The target is an N-acetyltransferase domain-containing protein.

Target sequence: MEYMIDDRELNASIFIDFVNKVWQGNYDLDKTQIALSKTINLTAYDNDKLIGCLRILSDGYYFGTITELLVLPQYQKQGVGSKLLQLAKDNTPTMLYFGSQPTVEQFYEKNGCQKSLQSYIIKKER

Starting nanobody, numbered sequentially along the chain: QVQLQESGGGLVQAGGSLRLSCAASGNTEIVYSMGWYRQAPGKEREFVAAIRRSGRTKYADSVKGRFTISRDNAKNTVYLQMNSLKPEDTAVYYCASNGDDYWGQGTQVTVSS

Computed backbone of the complex, before any changes:
């Protein structure tokens, strides 16, 4: 496994193809390119195959979050998510405050993340 | 969809050289990497070499120093220069894109002792 911090080879076409293997959807190419330019993009490769991605959105000083942590289904439970999370902790410019789906809270706790305050959502369609 | 077309396999004596080619066509804008895998009879398919669109390369330990992968971005084509061939390099060589997303049909490489 090879891991990249701030992967500059990751573009919108590649990311949309990848994310459709995890969360299939209709993703806008131009808006995705802008979104990727605003995040620190950590990637995992099995040889030359992109298998995982973690994206940090941070203002560099006050606040940061993990917008997503994605691992291809066939590579899950093999330590890829844990390694990406460790690299995020080692390389984040700020604290990271983020929500978790209920079914994966134990994953974050086992990886040294602390449970925090209840969160809220203001819904908006993409 | 991506289509991959291999060429250049054949029979060669140990110590000899071969050059494989693989051309990609179709939806090539999603192709960030192209490479080669090989499968010998009775063995699992194994990674050989890959090259990203940026030119960054990766090699299996068993071929480092003997094989060189290169690409022509304008032609969406990658090449595998195989030097100092050994009988254990005998296999069907498959071109692949983005790891194992798309595959060519394979080309036989046979190295006689």
């Amino acid at each position: 496994m090879e891991y990249m911090i701030d992967d500059r080879e990751l573009n919108a076409s590649i990311f949309i193809d990848f994310v459709n293997k995890v969360w299939q959807g209709n993703y806008d190419l131009d808006k995705t390119q802008i979104a990727l330019s605003k995040t620190i993009n950590l990637t995992a490769y099995d040889n030359d195959k992109l298998i995982g991605c973690l994206r940090i959105l941070s203002d560099g000083y006050y606040f940061g979050t993990i917008t997503e942590l994605l691992v291809l289904p066939q590579y899950q439970k093999q330590g890829v998510g844990s390694k990406l999370l460790q690299l995020a902790k080692d390389n984040t410019p700020t604290m990271l405050y983020f929500g978790s789906q209920p079914t994966v809270e134990q994953f974050y706790e086992k990886n040294g993340c602390q449970k925090s305050l209840q969160s809220y959502i203001i819904k908006k369609e993409r | 969809q991506v289509q991959l077309q291999e060429s250049g396999g054949g029979l060669v004596q140990a110590g000899g050289s071969l050059r494989l080619s693989c051309a990609a066509s179709g939806n090539t804008e999603i192709v960030y990497s192209m490479g080669w895998y090989r499968q010998a009879p009775g063995k699992e398919r194994e990674f050989v070499a890959a090259i990203r669109r940026s030119g960054r390369t990766k090699y299996a330990d068993s071929v480092k120093g003997r094989f060189t992968i290169s690409r022509d971005n304008a032609k969406n084509t990658v090449y595998l220069q195989m030097n100092s061939l050994k009988p254990e390099d005998t296999a069907v060589y498959y071109c692949a894109s983005n790891g194992d997303d798309y595959w060519g049909q394979g080309t036989q490489v046979t190295v006689s002792s």

All structures here are computer models, and the binding outcomes are predicted from them rather than measured.

## Candidate 1: D101->W

For this binder, D101->W in CDR3 is predicted to hinder binding. The original aspartate forms salt bridges with target K21 and K49, although it also sits near the like-charged D17. Tryptophan yields no reliable model of the complex, perhaps because its bulky double ring cannot settle well enough to repay the lost charge pairing. The starting design remains the baseline.

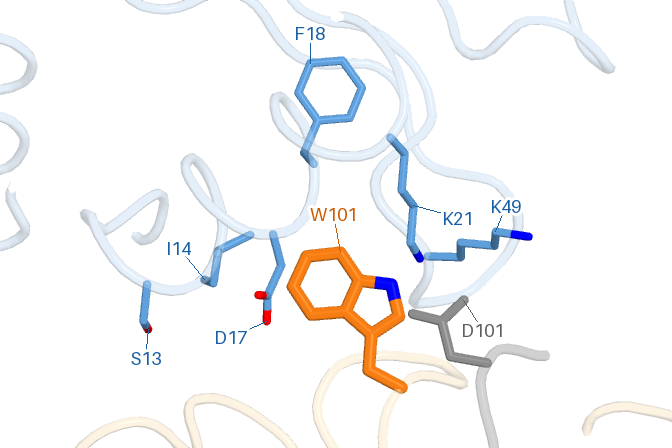
D101->W near target D17, K21 and K49, with the old side chain gray, the new one orange and target residues blue. The close-ups each come from a single predicted structure, whose polar contacts are dashed; only those that persist from model to model count as bonds in the text.

## Candidate 2: Y32->G

Following Y32->G in CDR1, predicted binding is reduced. The tyrosine rests against target I14, Y45 and L50 and hydrogen-bonds to the L50 backbone. Glycine has no side chain to cover this hydrophobic patch, which may explain why no convincing binding mode emerges. The baseline keeps Y32.

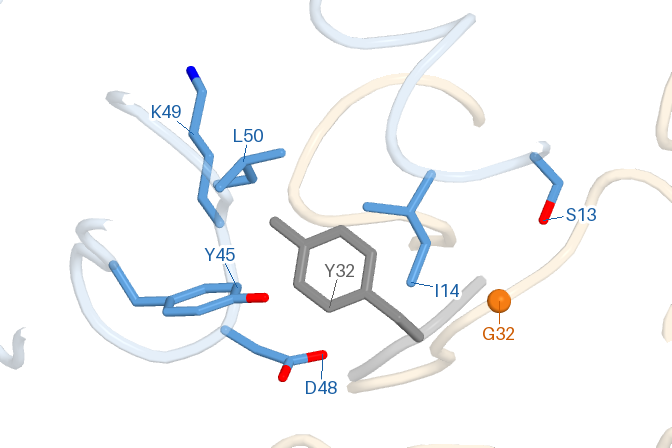
Y32->G beside target I14, Y45 and L50.

## Candidate 3: S33->D

The thing to know about S33->D is that it weakens the predicted interaction. This CDR1 serine touches and hydrogen-bonds to D48, in a target loop. Aspartate would bring a negative charge up to another, a likely reason that the binder's placement becomes uncertain. The mutation is dropped.

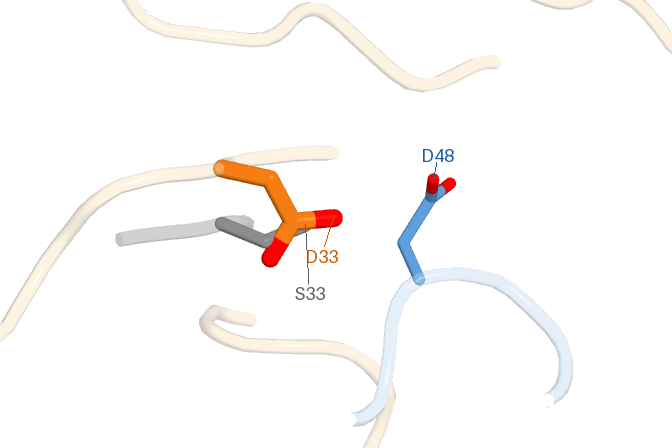
S33->D next to target D48.

## Candidate 4: S33->E

For this binder, S33->E is expected to hinder binding. Glutamate reaches farther than aspartate, but it still replaces serine's hydrogen bond with probable repulsion from target D48, and adds bulk as well. The modelled complex is again unreliable, so serine stays.

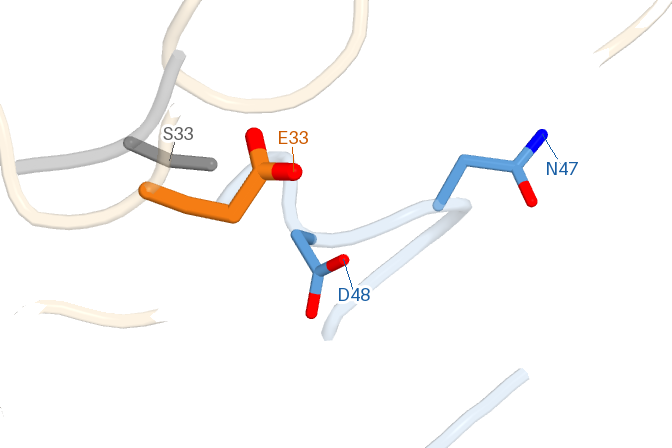
S33->E near target N47 and D48.

## Candidate 5: G99->L

Following G99->L in CDR3, modelled binding is reduced. The glycine hydrogen-bonds to target D48 through its backbone, a close approach that having no side chain may permit. Leucine could crowd the site or alter the loop's shape, though its own contacts cannot be established. The baseline is unchanged.

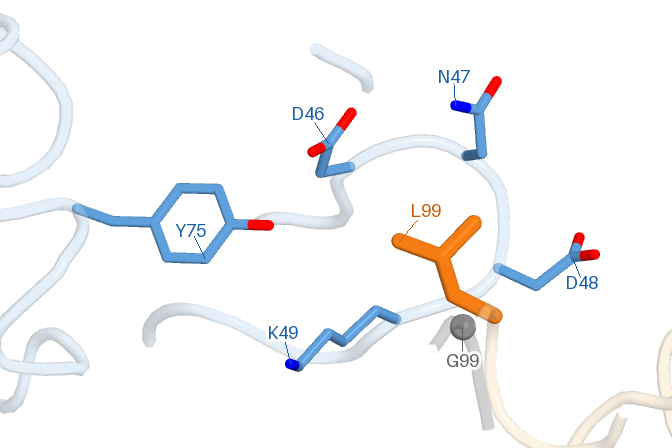
G99->L beside target N47, D48 and K49.

## Candidate 6: Y32->I

The thing to know about Y32->I is that it is predicted to weaken the interaction. Isoleucine is hydrophobic, but it lacks tyrosine's flat ring for covering target I14, Y45 and L50, and has no hydroxyl to offer a backbone. No dependable complex results, suggesting that hydrophobicity alone is insufficient here. Y32 is retained.

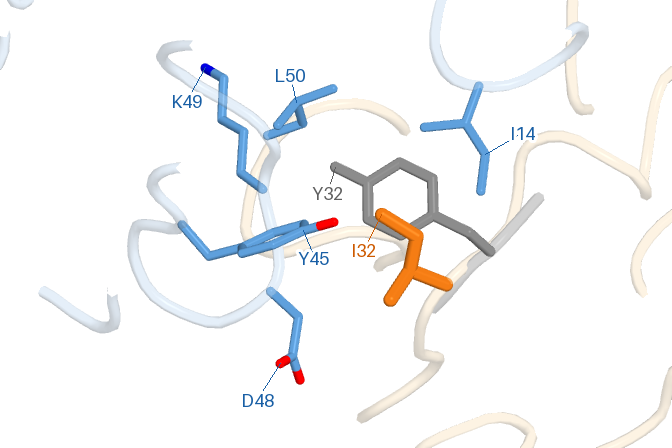
Y32->I facing target I14, Y45 and L50.

## Candidate 7: Y32->N, S54->R and R56->W

For this binder, Y32->N, S54->R and R56->W together hinder predicted binding. The first takes the ring away from the target's hydrophobic patch. The other two, in CDR2, replace a serine that hydrogen-bonds to target E9 and an arginine that pairs with target E2. The binder has no well-defined position, and the effects cannot be separated, although the other Y32 results make that loss a suspect. None is kept.

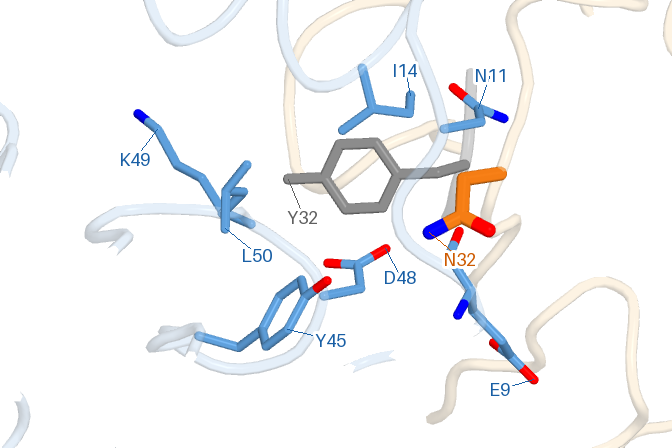
Y32->N with target I14, Y45 and L50.

## Candidate 8: S33->A, A50->S and G99->Y

Following S33->A, A50->S and G99->Y, computed binding is reduced. All three original binder residues contact target D48: S33 and G99 through hydrogen bonds, and A50 in CDR2 through packing. The new arrangement is unresolved. Tyrosine may crowd position 99, as proposed for leucine, but no single mutation can be blamed. The starting design is still the baseline.

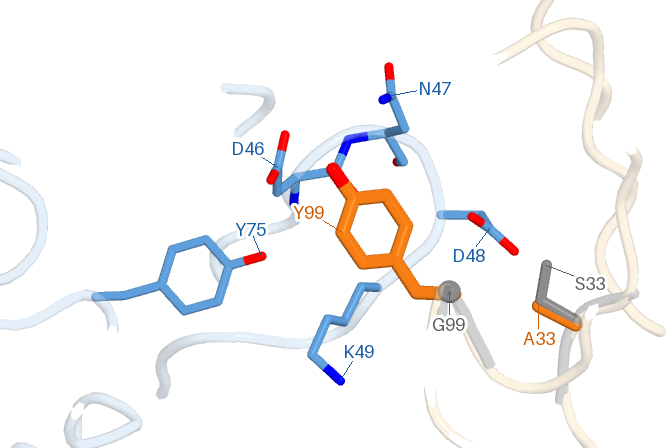
G99->Y and S33->A laid onto the earlier design's pose, near target N47, D48 and K49.

## Candidate 9: K58->R

The thing to know about K58->R in CDR2 is that it greatly strengthens the predicted interaction. Lysine lies against target N47, and arginine keeps that contact while adding a salt bridge to D48. The charge is the same, so the gain probably comes from arginine's longer reach and broad guanidinium group, which suits a carboxylate.

Nearby contacts adjust. Binder S33 trades its earlier D48 contacts for a hydrogen bond to that residue's backbone, G99 now bonds to D48 backbone to backbone, and framework F47 leaves target N47. This candidate becomes the baseline.

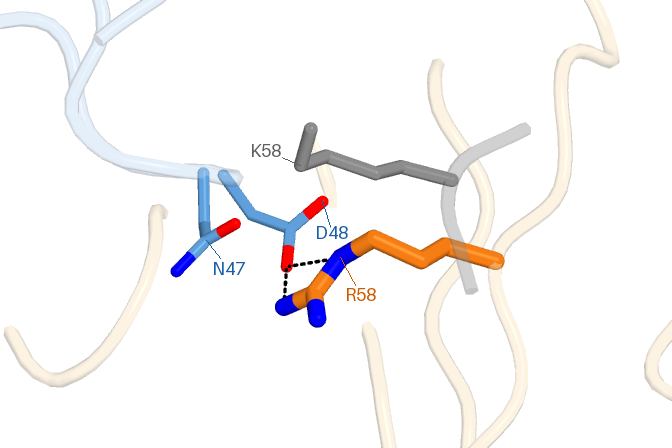
K58->R beside target N47 and D48.

## Candidate 10: N98->I

For this binder, N98->I in CDR3 is predicted to hinder binding severely. The asparagine only grazes target D48 and K49, yet isoleucine gives no trustworthy complex. Direct contacts do not explain this. A branched, nonpolar residue might disturb the loop that positions neighbouring G99. The baseline keeps N98.

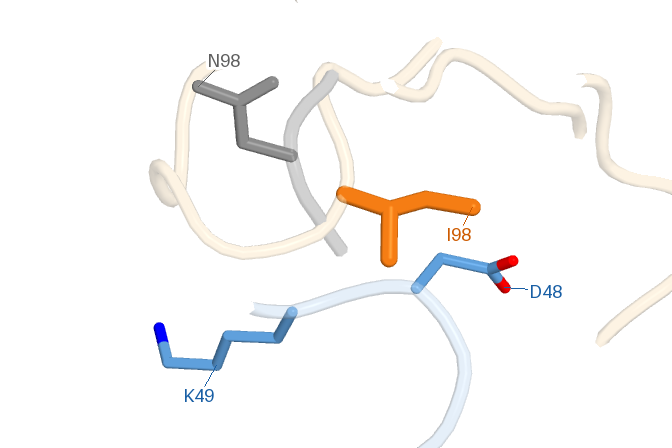
N98->I laid onto the earlier design's pose, near target D48 and K49.

## Candidate 11: S33->Y

Following S33->Y, predicted binding is sharply reduced. The baseline serine is close enough to the target to hydrogen-bond to the D48 backbone. Tyrosine also has a hydroxyl, but carries it on a large ring that probably has no room here. The binder cannot be placed with confidence, and the mutation is discarded.

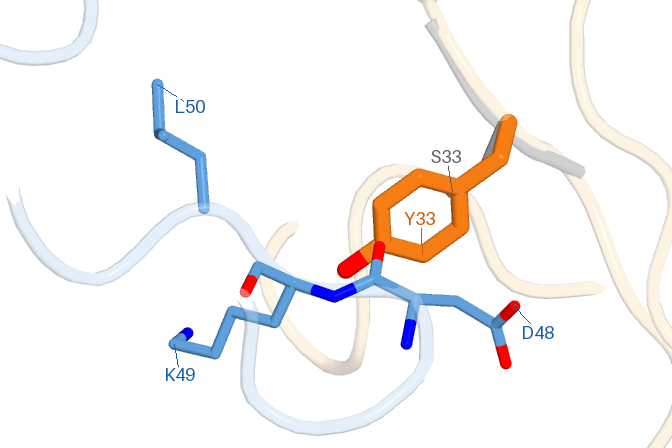
S33->Y laid onto the earlier design's pose, beside target D48, K49 and L50.

## Candidate 12: R52->K

The thing to know about R52->K in CDR2 is that it greatly weakens the modelled interaction. In the baseline, this arginine pairs with target E2, leans on Y45 and hydrogen-bonds to the N47 backbone. Lysine preserves only the salt bridge. Binder R58 gains a hydrogen bond to target N47, and S33 shifts its bond off the D48 backbone, but these changes evidently do not compensate. Arginine's flat, hydrogen-bonding tip seems to matter beyond its charge, and R52 stays.

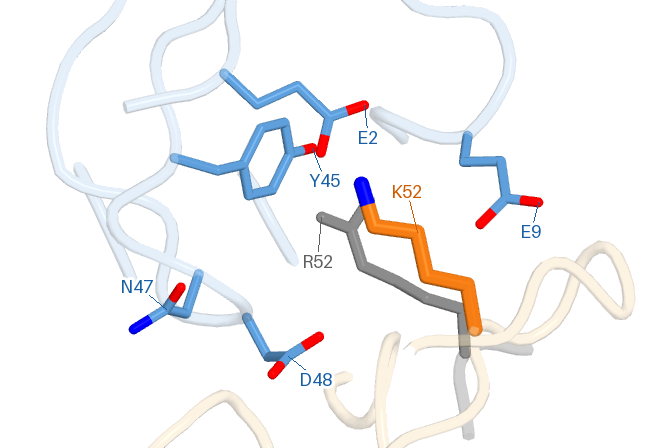
R52->K among target E2, Y45 and N47.

## Candidate 13: I30->A

For this binder, I30->A in CDR1 is predicted to help binding. Both residues sit against S13 and D17 on a target helix, so the contacts do not account for the gain. One possibility is that a methyl group fits this polar surface more comfortably than a bulky hydrophobic branch. A30 joins R58 in the new baseline.

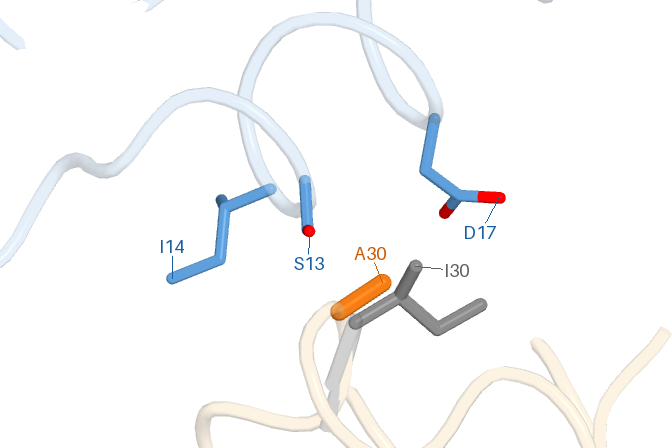
I30->A against target S13 and D17.

## Candidate 14: E29->D

Following E29->D in CDR1, predicted binding is essentially unaltered. Glutamate only brushes target N11, S13 and I14. With aspartate, the binder's backbone forms a hydrogen bond to N11, without a clear benefit. Shortening a side chain at the rim while keeping its charge appears to matter little. The baseline retains E29.

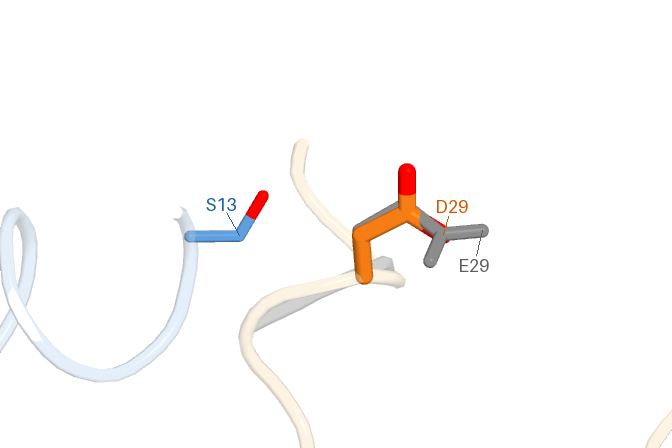
E29->D near target S13.

## Candidate 15: S33->P

The thing to know about S33->P is that it is expected to weaken the interaction considerably. Proline cannot supply serine's hydrogen bond to the target D48 backbone, and its ring restricts the binder's own backbone. No credible binding mode is found, possibly because the segment carrying Y32 is distorted. The mutation is not adopted.

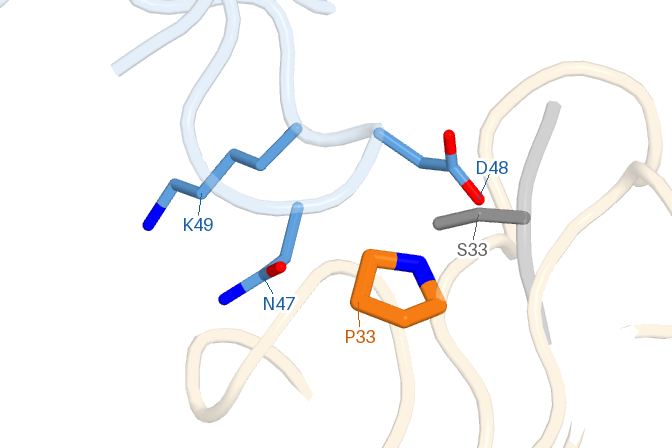
S33->P beside target N47, D48 and K49.

## Candidate 16: R58->N

For this binder, R58->N strongly hinders predicted binding. Short, neutral asparagine gives up the salt bridge to target D48 and only skims E2 and N47. Binder S33 and F47 return to their starting contacts, G99 loses its backbone-to-backbone bond, and A30 separates from target D17. This near reversal of candidate 9 suggests that arginine helps seat the surrounding interface, and R58 is retained.

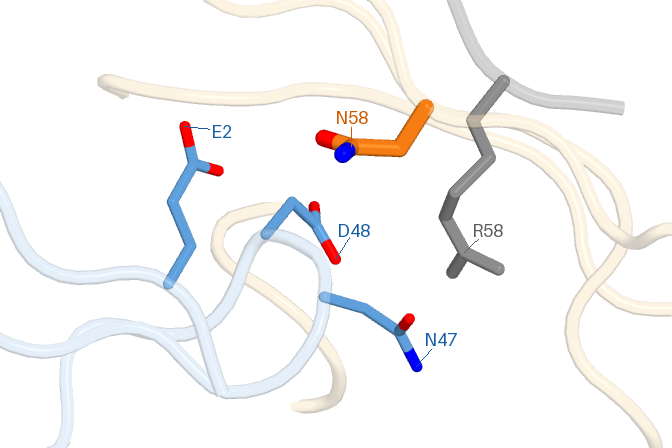
R58->N near target E2, N47 and D48.

## Candidate 17: S33->H, R53->Q and N98->Y

Following S33->H, R53->Q and N98->Y, computed binding is much reduced. Serine's bond to the target D48 backbone is at stake, whereas R53 in CDR2 has only glancing contact with target N11 and I14, and N98 with D17, D48 and K49. The resulting model is too uncertain to read. Rings at positions 33 and 98 may cause crowding, but none of these mutations is tested alone. The baseline stands.

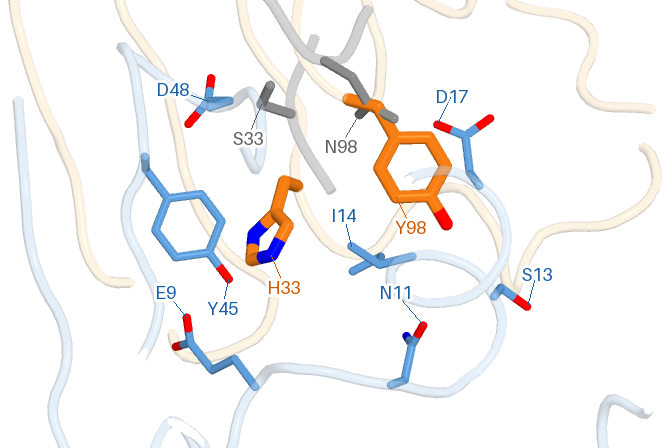
N98->Y and S33->H with target D17, Y45 and D48.

## Candidate 18: E29->D, S33->A and D101->Y

The thing to know about E29->D, S33->A and D101->Y is that together they strengthen the predicted interaction. Binder D29 stays at the rim, while A33 gives up serine's hydrogen bond and makes only faint contact with target D48. Y101 exchanges aspartate's salt bridges for packing against target K21 and K49, adds a hydrogen bond to the L50 backbone, and removes a negative charge from beside D17. Lysine's long hydrocarbon stem makes a good surface for a ring, and tyrosine offers a hydroxyl that tryptophan lacks.

Elsewhere, binder R52 gains a salt bridge to target D48, D100 packs against K49, and Y102 meets D17. Packing is lost between binder Y32 and target K49, A50 and D48, and R52 and Y45. E29->D was neutral alone, which points toward the other mutations or the combination, but none can take sole credit. All three are carried forward.

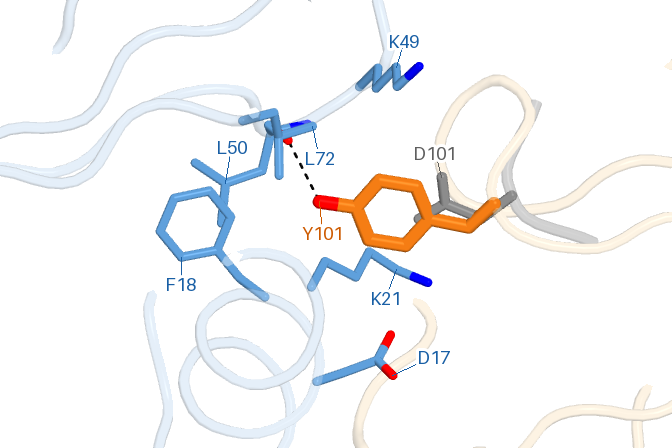
D101->Y among target D17, K21, K49 and L50.

## What the target wants from a binder

Candidate 18 is the best design overall, combining E29->D, I30->A, S33->A, K58->R and D101->Y. It has a confidently modelled interface and is predicted to bind far better than the starting nanobody.

Final sequence: QVQLQESGGGLVQAGGSLRLSCAASGNTDAVYAMGWYRQAPGKEREFVAAIRRSGRTRYADSVKGRFTISRDNAKNTVYLQMNSLKPEDTAVYYCASNGDYYWGQGTQVTVSS

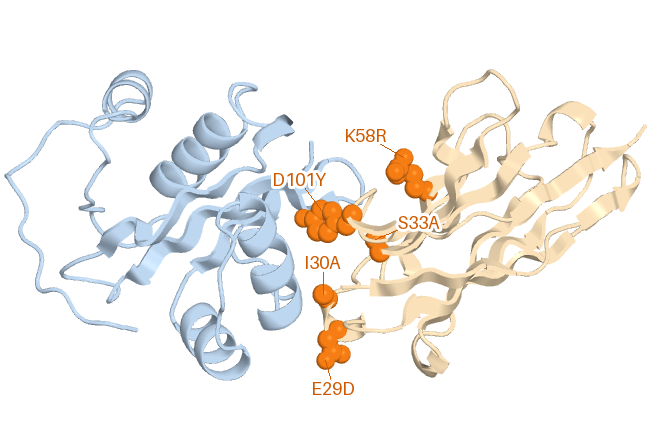
The final complex, with the target pale blue, the binder pale orange and side chains that differ from the start as orange spheres.

The predictions favor arginines at binder positions 52 and 58, around the target's N47 and D48 loop. Both pair with D48, and R52 also reaches E2. Lysine is a much poorer choice at either position, despite its matching charge. Binder G99 holds the same loop through its backbone.

They also favor tyrosine at binder position 32, covering target I14, Y45 and L50 and bonding to the L50 backbone. In CDR3, D100 supplies a negative charge for target K49, Y101 lies against K21 and K49 and bonds to the L50 backbone, and Y102 hydrogen-bonds to D17. Small residues suit the remaining close approaches: alanine at 30, and serine or, in the final combination, alanine at 33.

The models disfavor acidic, bulky or proline residues at binder position 33, large side chains at 99, isoleucine at 98, tryptophan at 101, and removing the ring at 32.